# Side-chain swaps in an antibody Fv against a DUF488 family protein

This site on a DUF488 family protein from a Chloroflexota bacterium poses a problem of mixed chemistry. Arginines and a lysine lie among acidic groups, leucines and tryptophans, so a binder must accommodate both charges while covering nonpolar surface. All structures and binding effects described here are computed, and none has been measured.

Target: MASASIGPGLHSVIRHASVYELERDSEIDGLRVLIMRLWPRGVRRERVDVWLKDAAPSRELLDEYNHAGLTWQEFERRYRAEIVEQRPHVLEQLKALEREHGSLILLCHERIPPSEYCHRLTLAALLSSAT

Starting Fv: VH: EVQLQQSGPELVQPGASVKISCKTSGYTFTRRDMHWVKQSHGKSLEWIGGIIPALNATSYKQSFKDKATLTVDKSSSTAYMELNSLTSEDSAVYYCATEGANYWGQGTLVTVSA VL: DILLTQSPAILSVSPGERVSFSCRASQSVYTELHWFQQRINGSPRLLIEYASRLASGIPSRFSGSGSGTDFTLTINSVESEDIADYYCQQDYNDPYTFGSGTKLEIK

A model of the two together, with the target as the first chain:
């Protein structure tokens, strides 16, 4: 059974949410990291602690997903490769932020109920598996 | 309420270095990237580079990689740009600007004497 | 580097007239194109972000349109305080680049 509390030797926590719903949830603890390429419409700058544009999928990958019938599974595989193989500094930067602040909240625009398909889930999984 | 206050004008000799400061207030310093922009007399604006204060992560236009060094001091909410090995081509007004470019410093005139 | 070409270099209009500024990118920047105003002796001021989003505090007489390579800034009814230089800027690719500017003069 996992520990019921956090104490000396704090465990890092990676969470994710919609940037539009963060204020209304009990999950506001943690560094808020926006992982979108464009700043979301109607969001004040104070709602985000760090905007890490390099964490977003490439524009080319997004266009293929939106226009060329790319499946989510293929999109996720290619997004994972973009991060791990082409932009590994993104994971290093996120790990450094997590170590400094204890927990991260990865933000993009999909609302609750969350989309089954959002790159924030893929990125959160990558961070959790990389120690 | 947001203010970016830059250090004053510099008159320097060729070959010297200058360090321009950009002191910020009115927002949480680590929440916005800082960018630096050059404007030569009668010319357009030229992006030099940017820094993410929360990470100390920098990026530079290639032509400025050996010319400019961007740093931050989080405790004083101040960004810095150092320009080295100055020549007359470096004479310009230099601006700091926040990510999203909603807020700009007042500019710092650097004049490299002949 | 993505070249932004602004035309014309100078626009001269009377107060109340509608004016449009053109910016053409050498390759697609999608909608990551922004417009700035710089009055004489002033710092640049953001007018339009992402091609068409009016920045906070900017009068509604300003608007932007376009995507890809061709972009337009429009002032619906020019006022005397609009005397300035106007620049487009892209942040789609590093290095970020600015256009050469268009000077607006009021007769």
């Amino acid at each position: 059974m996992a520990s019921a509390s956090i104490g000396p030797g704090l465990h890092s926590v990676i969470r994710h949410a919609s940037v539009y719903e963060l204020e209304r949830d009990s999950e506001i603890d943690g560094l808020r990291v926006l992982i979108m390429r464009l700043w979301p419409r109607g969001v004040r700058r104070e709602r985000v602690d760090v905007w890490l544009k390099d964490a977003a999928p490439s524009r080319e990958l997004l266009d293929e997903y939106n226009h060329a019938g790319l499946t989510w599974q293929e999109f996720e595989r290619r997004y994972r490769a973009e991060i791990v193989e082409q932009r590994p500094h993104v994971l290093e930067q996120l790990k450094a932020l997590e170590r400094e602040h204890g927990s991260l909240i990865l933000l993009c625009h999909e609302r609750i109920p969350p989309s089954e398909y959002c790159h924030r889930l893929t990125l959160a999984a990558l961070l959790s598996s990389a120690t | 309420e947001v203010q970016l206050q830059q250090s004053g004008p510099e008159l320097v000799q060729p070959g010297a270095s200058v360090k321009i400061s950009c002191k910020t207030s009115g927002y949480t310093f680590t929440r916005r990237d800082m960018h630096w922009v050059k404007q030569s007399h009668g010319k357009s604006l030229e992006w030099i580079g940017g820094i993410i204060p929360a990470l100390n992560a920098t990026s530079y236009k290639q032509s400025f990689k050996d010319k400019a060094t961007l740093t931050v001091d989080k405790s004083s909410s101040t960004a810095y740009m150092e320009l080295n090995s100055l020549t007359s081509e470096d004479s310009a007004v230099y601006y700091c600007a926040t990510e999203g470019a909603n807020y700009w410093g007042q500019g710092t005139l650097v004049t490299v004497s002949a | 580097d993505i070249l932004l070409t602004q035309s014309p270099a100078i626009l001269s209009v009377s107060p109340g007239e509608r004016v449009s500024f053109s910016c053409r990118a050498s390759q697609s920047v999608y909608t990551e194109l922004h417009w700035f105003q710089q009055r004489i002796n002033g710092s640049p001021r953001l007018l339009i972000e992402y091609a068409s989003r009016l920045a906070s505090g900017i009068p509604s007489r300003f608007s932007g349109s376009g995507s890809g390579t061709d972009f337009t800034l429009t002032i619906n009814s020019v006022e005397s305080e609009d005397i300035a230089d106007y620049y487009c800027q892209q942040d789609y690719n590093d290095p970020y680049t600015f256009g050469s500017g268009t000077k607006l003069e009021i007769k």

Binder residues carry the prefix H: (heavy) or L: (light), and target residues have none. Numbering is sequential along each chain. Each step applies two script-chosen swaps to the baseline, the best design so far, so their individual effects can only be inferred.

## Step 1: H:D33→L + L:Y30→K

H:D33→L + L:Y30→K gives a large predicted loss. In the baseline, L:Y30 in CDR-L1 lies against R59 and D63, while H:D33 in CDR-H1 only grazes W51. The variant has no reliable pose. Replacing an aromatic ring with a positive charge beside R59 is a plausible cause.

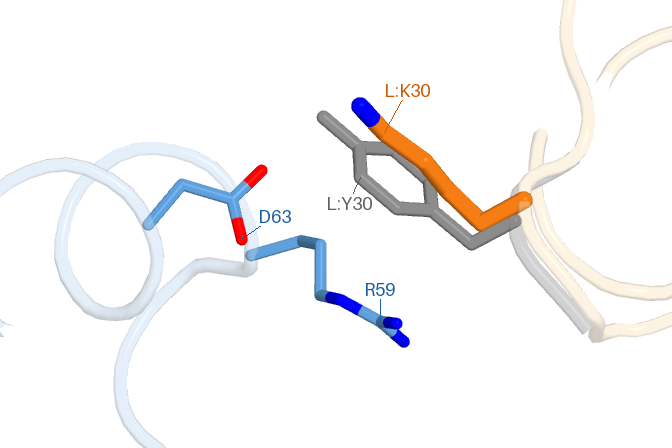
L:Y30→K near R59 and D63, overlaid on the baseline pose, with the old side chain gray, the new one orange and target residues blue. These views use one predicted model apiece and draw its polar contacts as dashes; some don't hold up in repeat predictions, and the text doesn't count them.

## Step 2: H:R31→Y + L:E32→Y

With H:R31→Y + L:E32→Y, computed binding goes down sharply. H:R31 normally forms a salt bridge with D49 and a hydrogen bond to the E46 backbone, while L:E32 pairs with R37 and R59. Neutral tyrosines cannot replace those ion pairs, which may explain why the model finds no dependable placement.

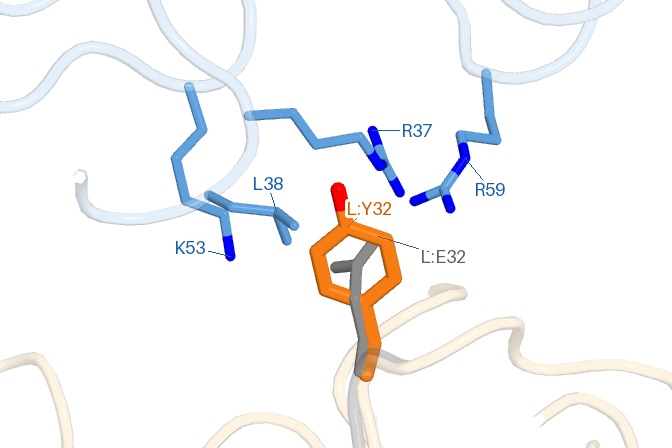
L:E32→Y overlaid on the baseline pose among R37, L38, K53 and R59.

## Step 3: H:R32→S + H:D33→E

H:R32→S + H:D33→E is computed to be strongly unfavorable. H:R32 rests against R45 despite their like charges, and serine may be too short to preserve that packing. Glutamate also lengthens the acid beside W51. The pose becomes too uncertain to assign new contacts.

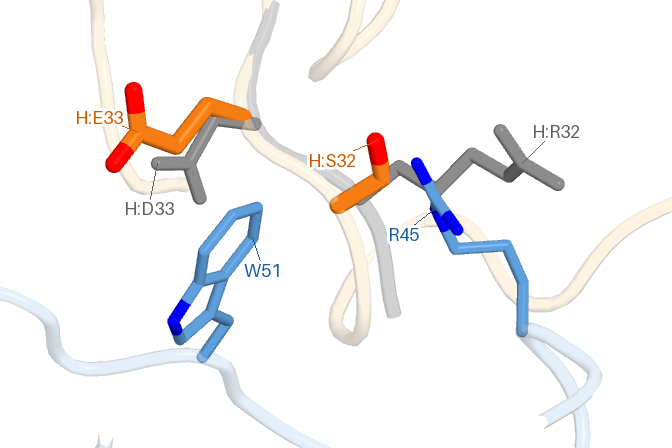
H:R32→S + H:D33→E overlaid on the baseline pose near R45 and W51.

## Step 4: H:A54→V + H:E99→M

H:A54→V + H:E99→M is inferior by the score. Valine in CDR-H2 contacts V50 and L97, which alanine only brushes. Methionine in CDR-H3 lies on W51 as glutamate does, and L:E32 gains a salt bridge to K53. These contacts do not explain the decline, though removing an acid from a basic neighborhood may contribute.

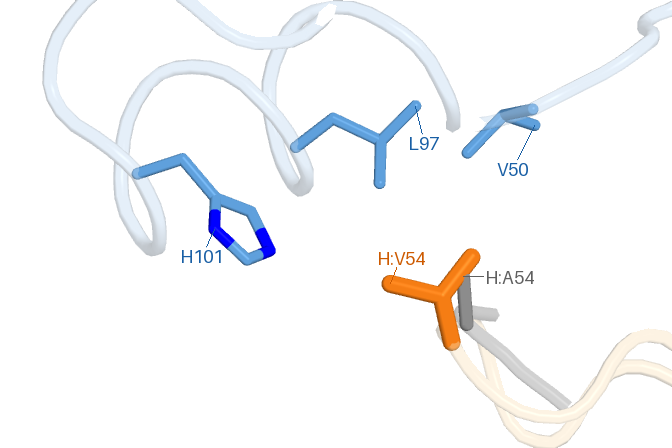
H:A54→V beside V50, L97 and H101.

## Step 5: H:N102→D + L:T31→D

H:N102→D + L:T31→D brings a predicted gain and becomes the baseline. L:T31 makes only glancing contact with L38 and R59, whereas L:D31 forms a salt bridge with the helical R59. That pairing probably helps, since H:102 has no persistent contact before or after. The gain comes despite losing the H:K74 bridge to E100 and the packing of L:Y92 on R37.

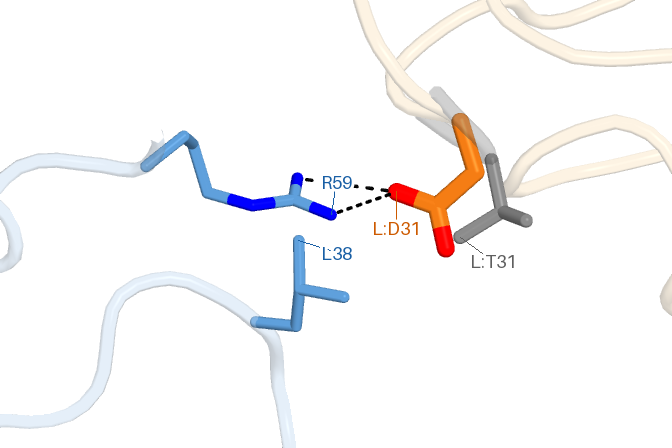
L:T31→D beside L38 and R59.

## Step 6: H:N56→D + L:D31→T

H:N56→D + L:D31→T is predicted to diminish binding. Restoring threonine removes the new R59 salt bridge, while neither residue at H:56 engages the target steadily. Contacts gained by H:R31, L:Y50 and L:Y92 do not compensate. This supports a role for L:D31, although the added heavy-chain charge could also matter.

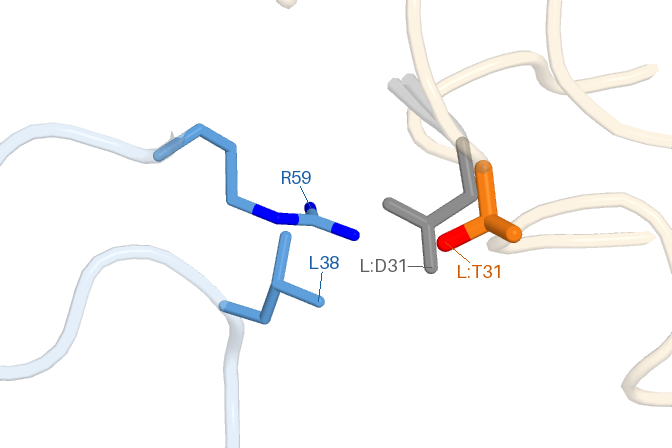
L:D31→T beside L38 and R59.

## Step 7: H:L55→S + L:Y96→P

After H:L55→S + L:Y96→P, computed binding falls steeply and no trustworthy pose remains. H:L55 covers the helical residues Q93 and L97, a job that suits small, polar serine poorly. L:Y96 only skims K53, but proline there could reshape CDR-L3.

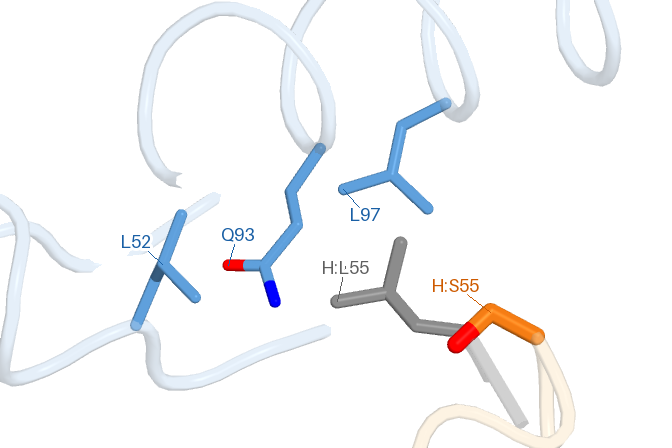
H:L55→S overlaid on the baseline pose near L52, Q93 and L97.

## Step 8: H:R32→Y + L:R53→S

H:R32→Y + L:R53→S yields a predicted loss. Tyrosine keeps the packing on R45 without the like charge. In CDR-L2, however, serine gives up both arginine's hydrogen bond to the W39 backbone and its contact with R41. Those interactions may be worth more than the relief from repulsion.

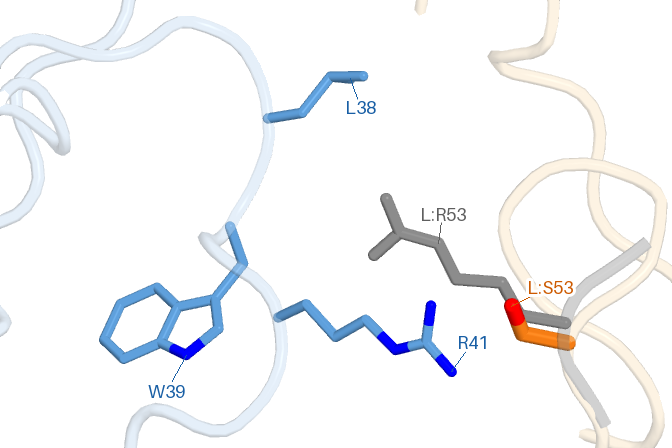
L:R53→S near L38, W39 and R41.

## Step 9: H:R32→H + L:Y50→M

H:R32→H + L:Y50→M is far inferior by the score. Histidine still meets R45 and methionine still meets L38, so the contacts leave the size of the drop unexplained. The flat ring of L:Y50 may fit the target loop better than a flexible chain does.

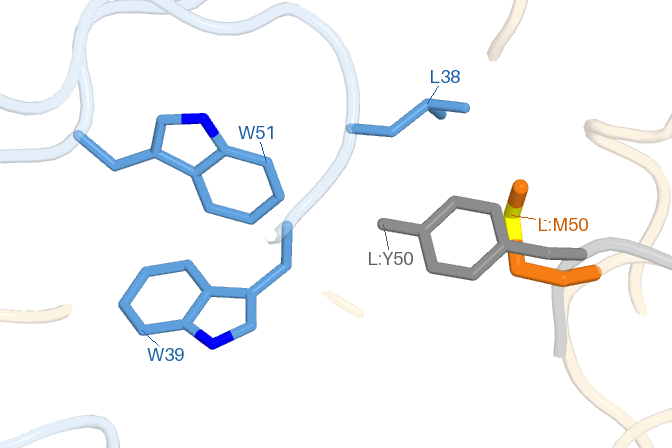
L:Y50→M near L38, W39 and W51.

## Step 10: H:A54→L + L:N93→S

H:A54→L + L:N93→S is predicted to boost binding, and both swaps carry forward. Leucine packs against V50 and L97 and also reaches the target's strand residue L31, which valine misses in step 4. Fuller coverage of this nonpolar patch is a likely benefit. L:S93 newly grazes R37, and L:D91 gains a backbone hydrogen bond to that arginine, so the light chain may contribute too.

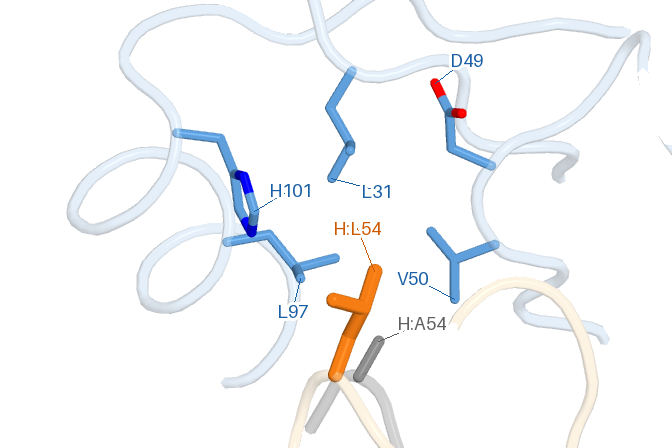
H:A54→L among the target's L31, D49, V50, L97 and H101.

## Step 11: H:D33→A + H:P53→V

With H:D33→A + H:P53→V, computed binding goes up, making this the baseline. Neither new side chain holds a target contact, and the faint H:D33 contact with W51 disappears. Elsewhere, H:R31 gains packing on E46, and H:E99 switches its salt bridge from K53 to R45. The benefit appears indirect, perhaps through repositioning of the heavy-chain loops.

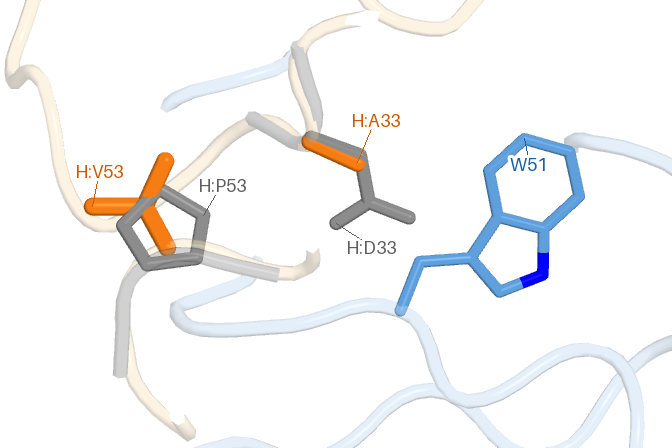
H:D33→A + H:P53→V shown with W51.

## Step 12: H:R32→E + L:Y50→W

H:R32→E + L:Y50→W is computed to be unfavorable. Glutamate forms a salt bridge with R45, as does H:D102, while H:E99 returns to K53. Tryptophan retains L38 but loses tyrosine's packing on W39 and its hydrogen bond to that backbone. L:Y30 also leaves E60. The lost loop contacts may outweigh the new charge pairs.

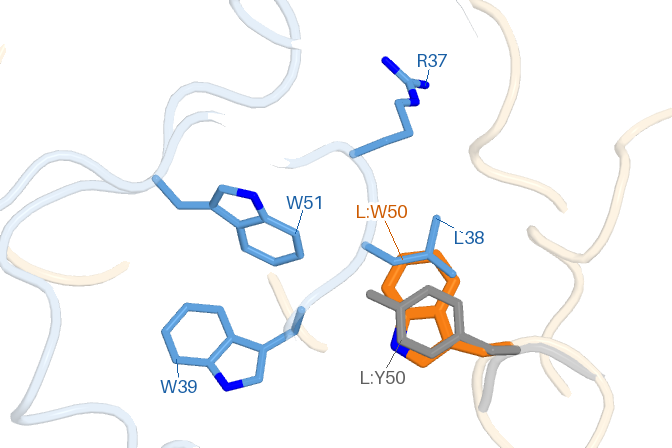
L:Y50→W near R37, L38, W39 and W51.

## Step 13: H:R31→L + L:Y96→F

Computed binding goes down with H:R31→L + L:Y96→F. Leucine still lies against E46 and D49 and avoids the target's like-charged R32, but it sacrifices the D49 salt bridge. That seems the likelier cost, as L:F96 gives up only a marginal contact with K53.

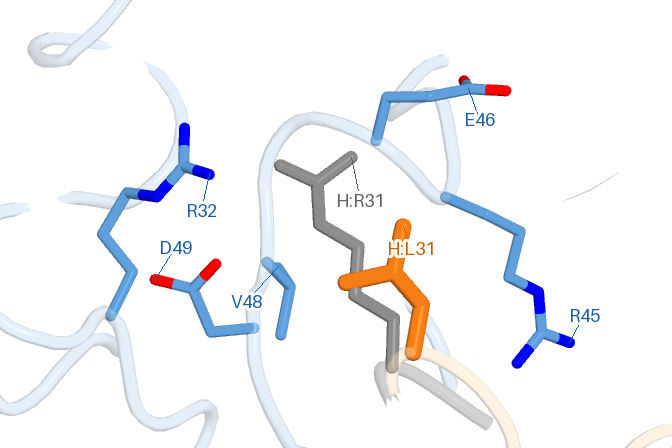
H:R31→L among the target's R32, R45, E46, V48 and D49.

## Step 14: H:R32→Y + L:Y92→E

H:R32→Y + L:Y92→E produces a predicted loss. H:Y32 again packs on R45. L:E92 preserves the backbone hydrogen bond to R37 but loses the ring's contact with R59 and the hydrogen bond to E60, a carboxylate it may repel. L:Y30 loses E60 too, and H:E99 trades its R45 salt bridge for one with K53 and a backbone hydrogen bond to R45.

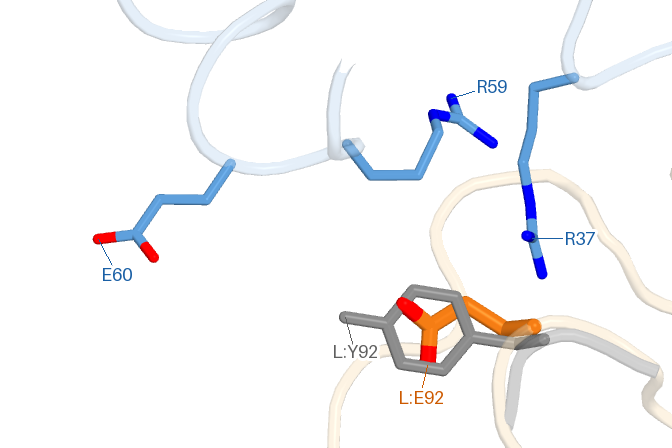
L:Y92→E near R37, R59 and E60.

## The resulting design

The best design is that of step 11, carrying H:D33→A + H:P53→V + H:A54→L + H:N102→D + L:T31→D + L:N93→S. Its predicted binding is far above that of the starting Fv, and its interface is modelled with confidence.

Final Fv: VH: EVQLQQSGPELVQPGASVKISCKTSGYTFTRRAMHWVKQSHGKSLEWIGGIIVLLNATSYKQSFKDKATLTVDKSSSTAYMELNSLTSEDSAVYYCATEGADYWGQGTLVTVSA VL: DILLTQSPAILSVSPGERVSFSCRASQSVYDELHWFQQRINGSPRLLIEYASRLASGIPSRFSGSGSGTDFTLTINSVESEDIADYYCQQDYSDPYTFGSGTKLEIK

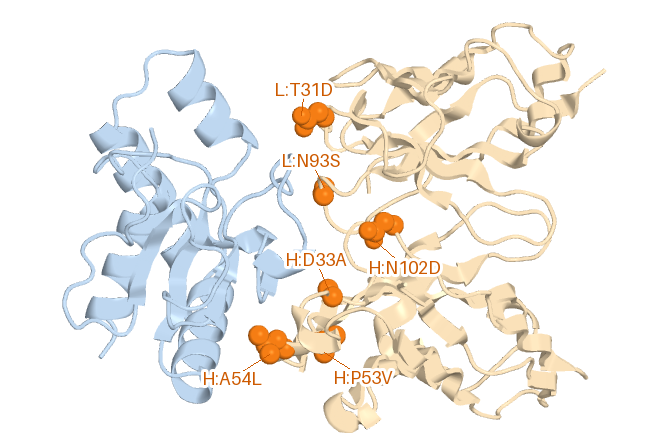
The final complex, with the target pale blue, the binder pale orange and the changed side chains as orange spheres.

## What the predictions favor at this site

The predictions favor acids at L:31, L:32, L:91 and H:99, facing R37, R45, K53 and R59, and arginine at H:31 opposite D49. Leucines at H:54 and H:55 suit the patch formed by the target's L31, V50, Q93 and L97. Tyrosines at L:30 and L:92 cover R59 and E60, while L:Y50 and L:R53 hold the backbone of W39. Away from direct contact, H:A33 and H:V53 are favored as a pair.

Changes to avoid include neutralizing the salt-bridging residues, shrinking H:L55 and replacing the interface tyrosines. Like charges in proximity are not reason enough for a swap: every variant replacing H:R32 or L:R53 fares worse in the calculations, although each also carries a second change.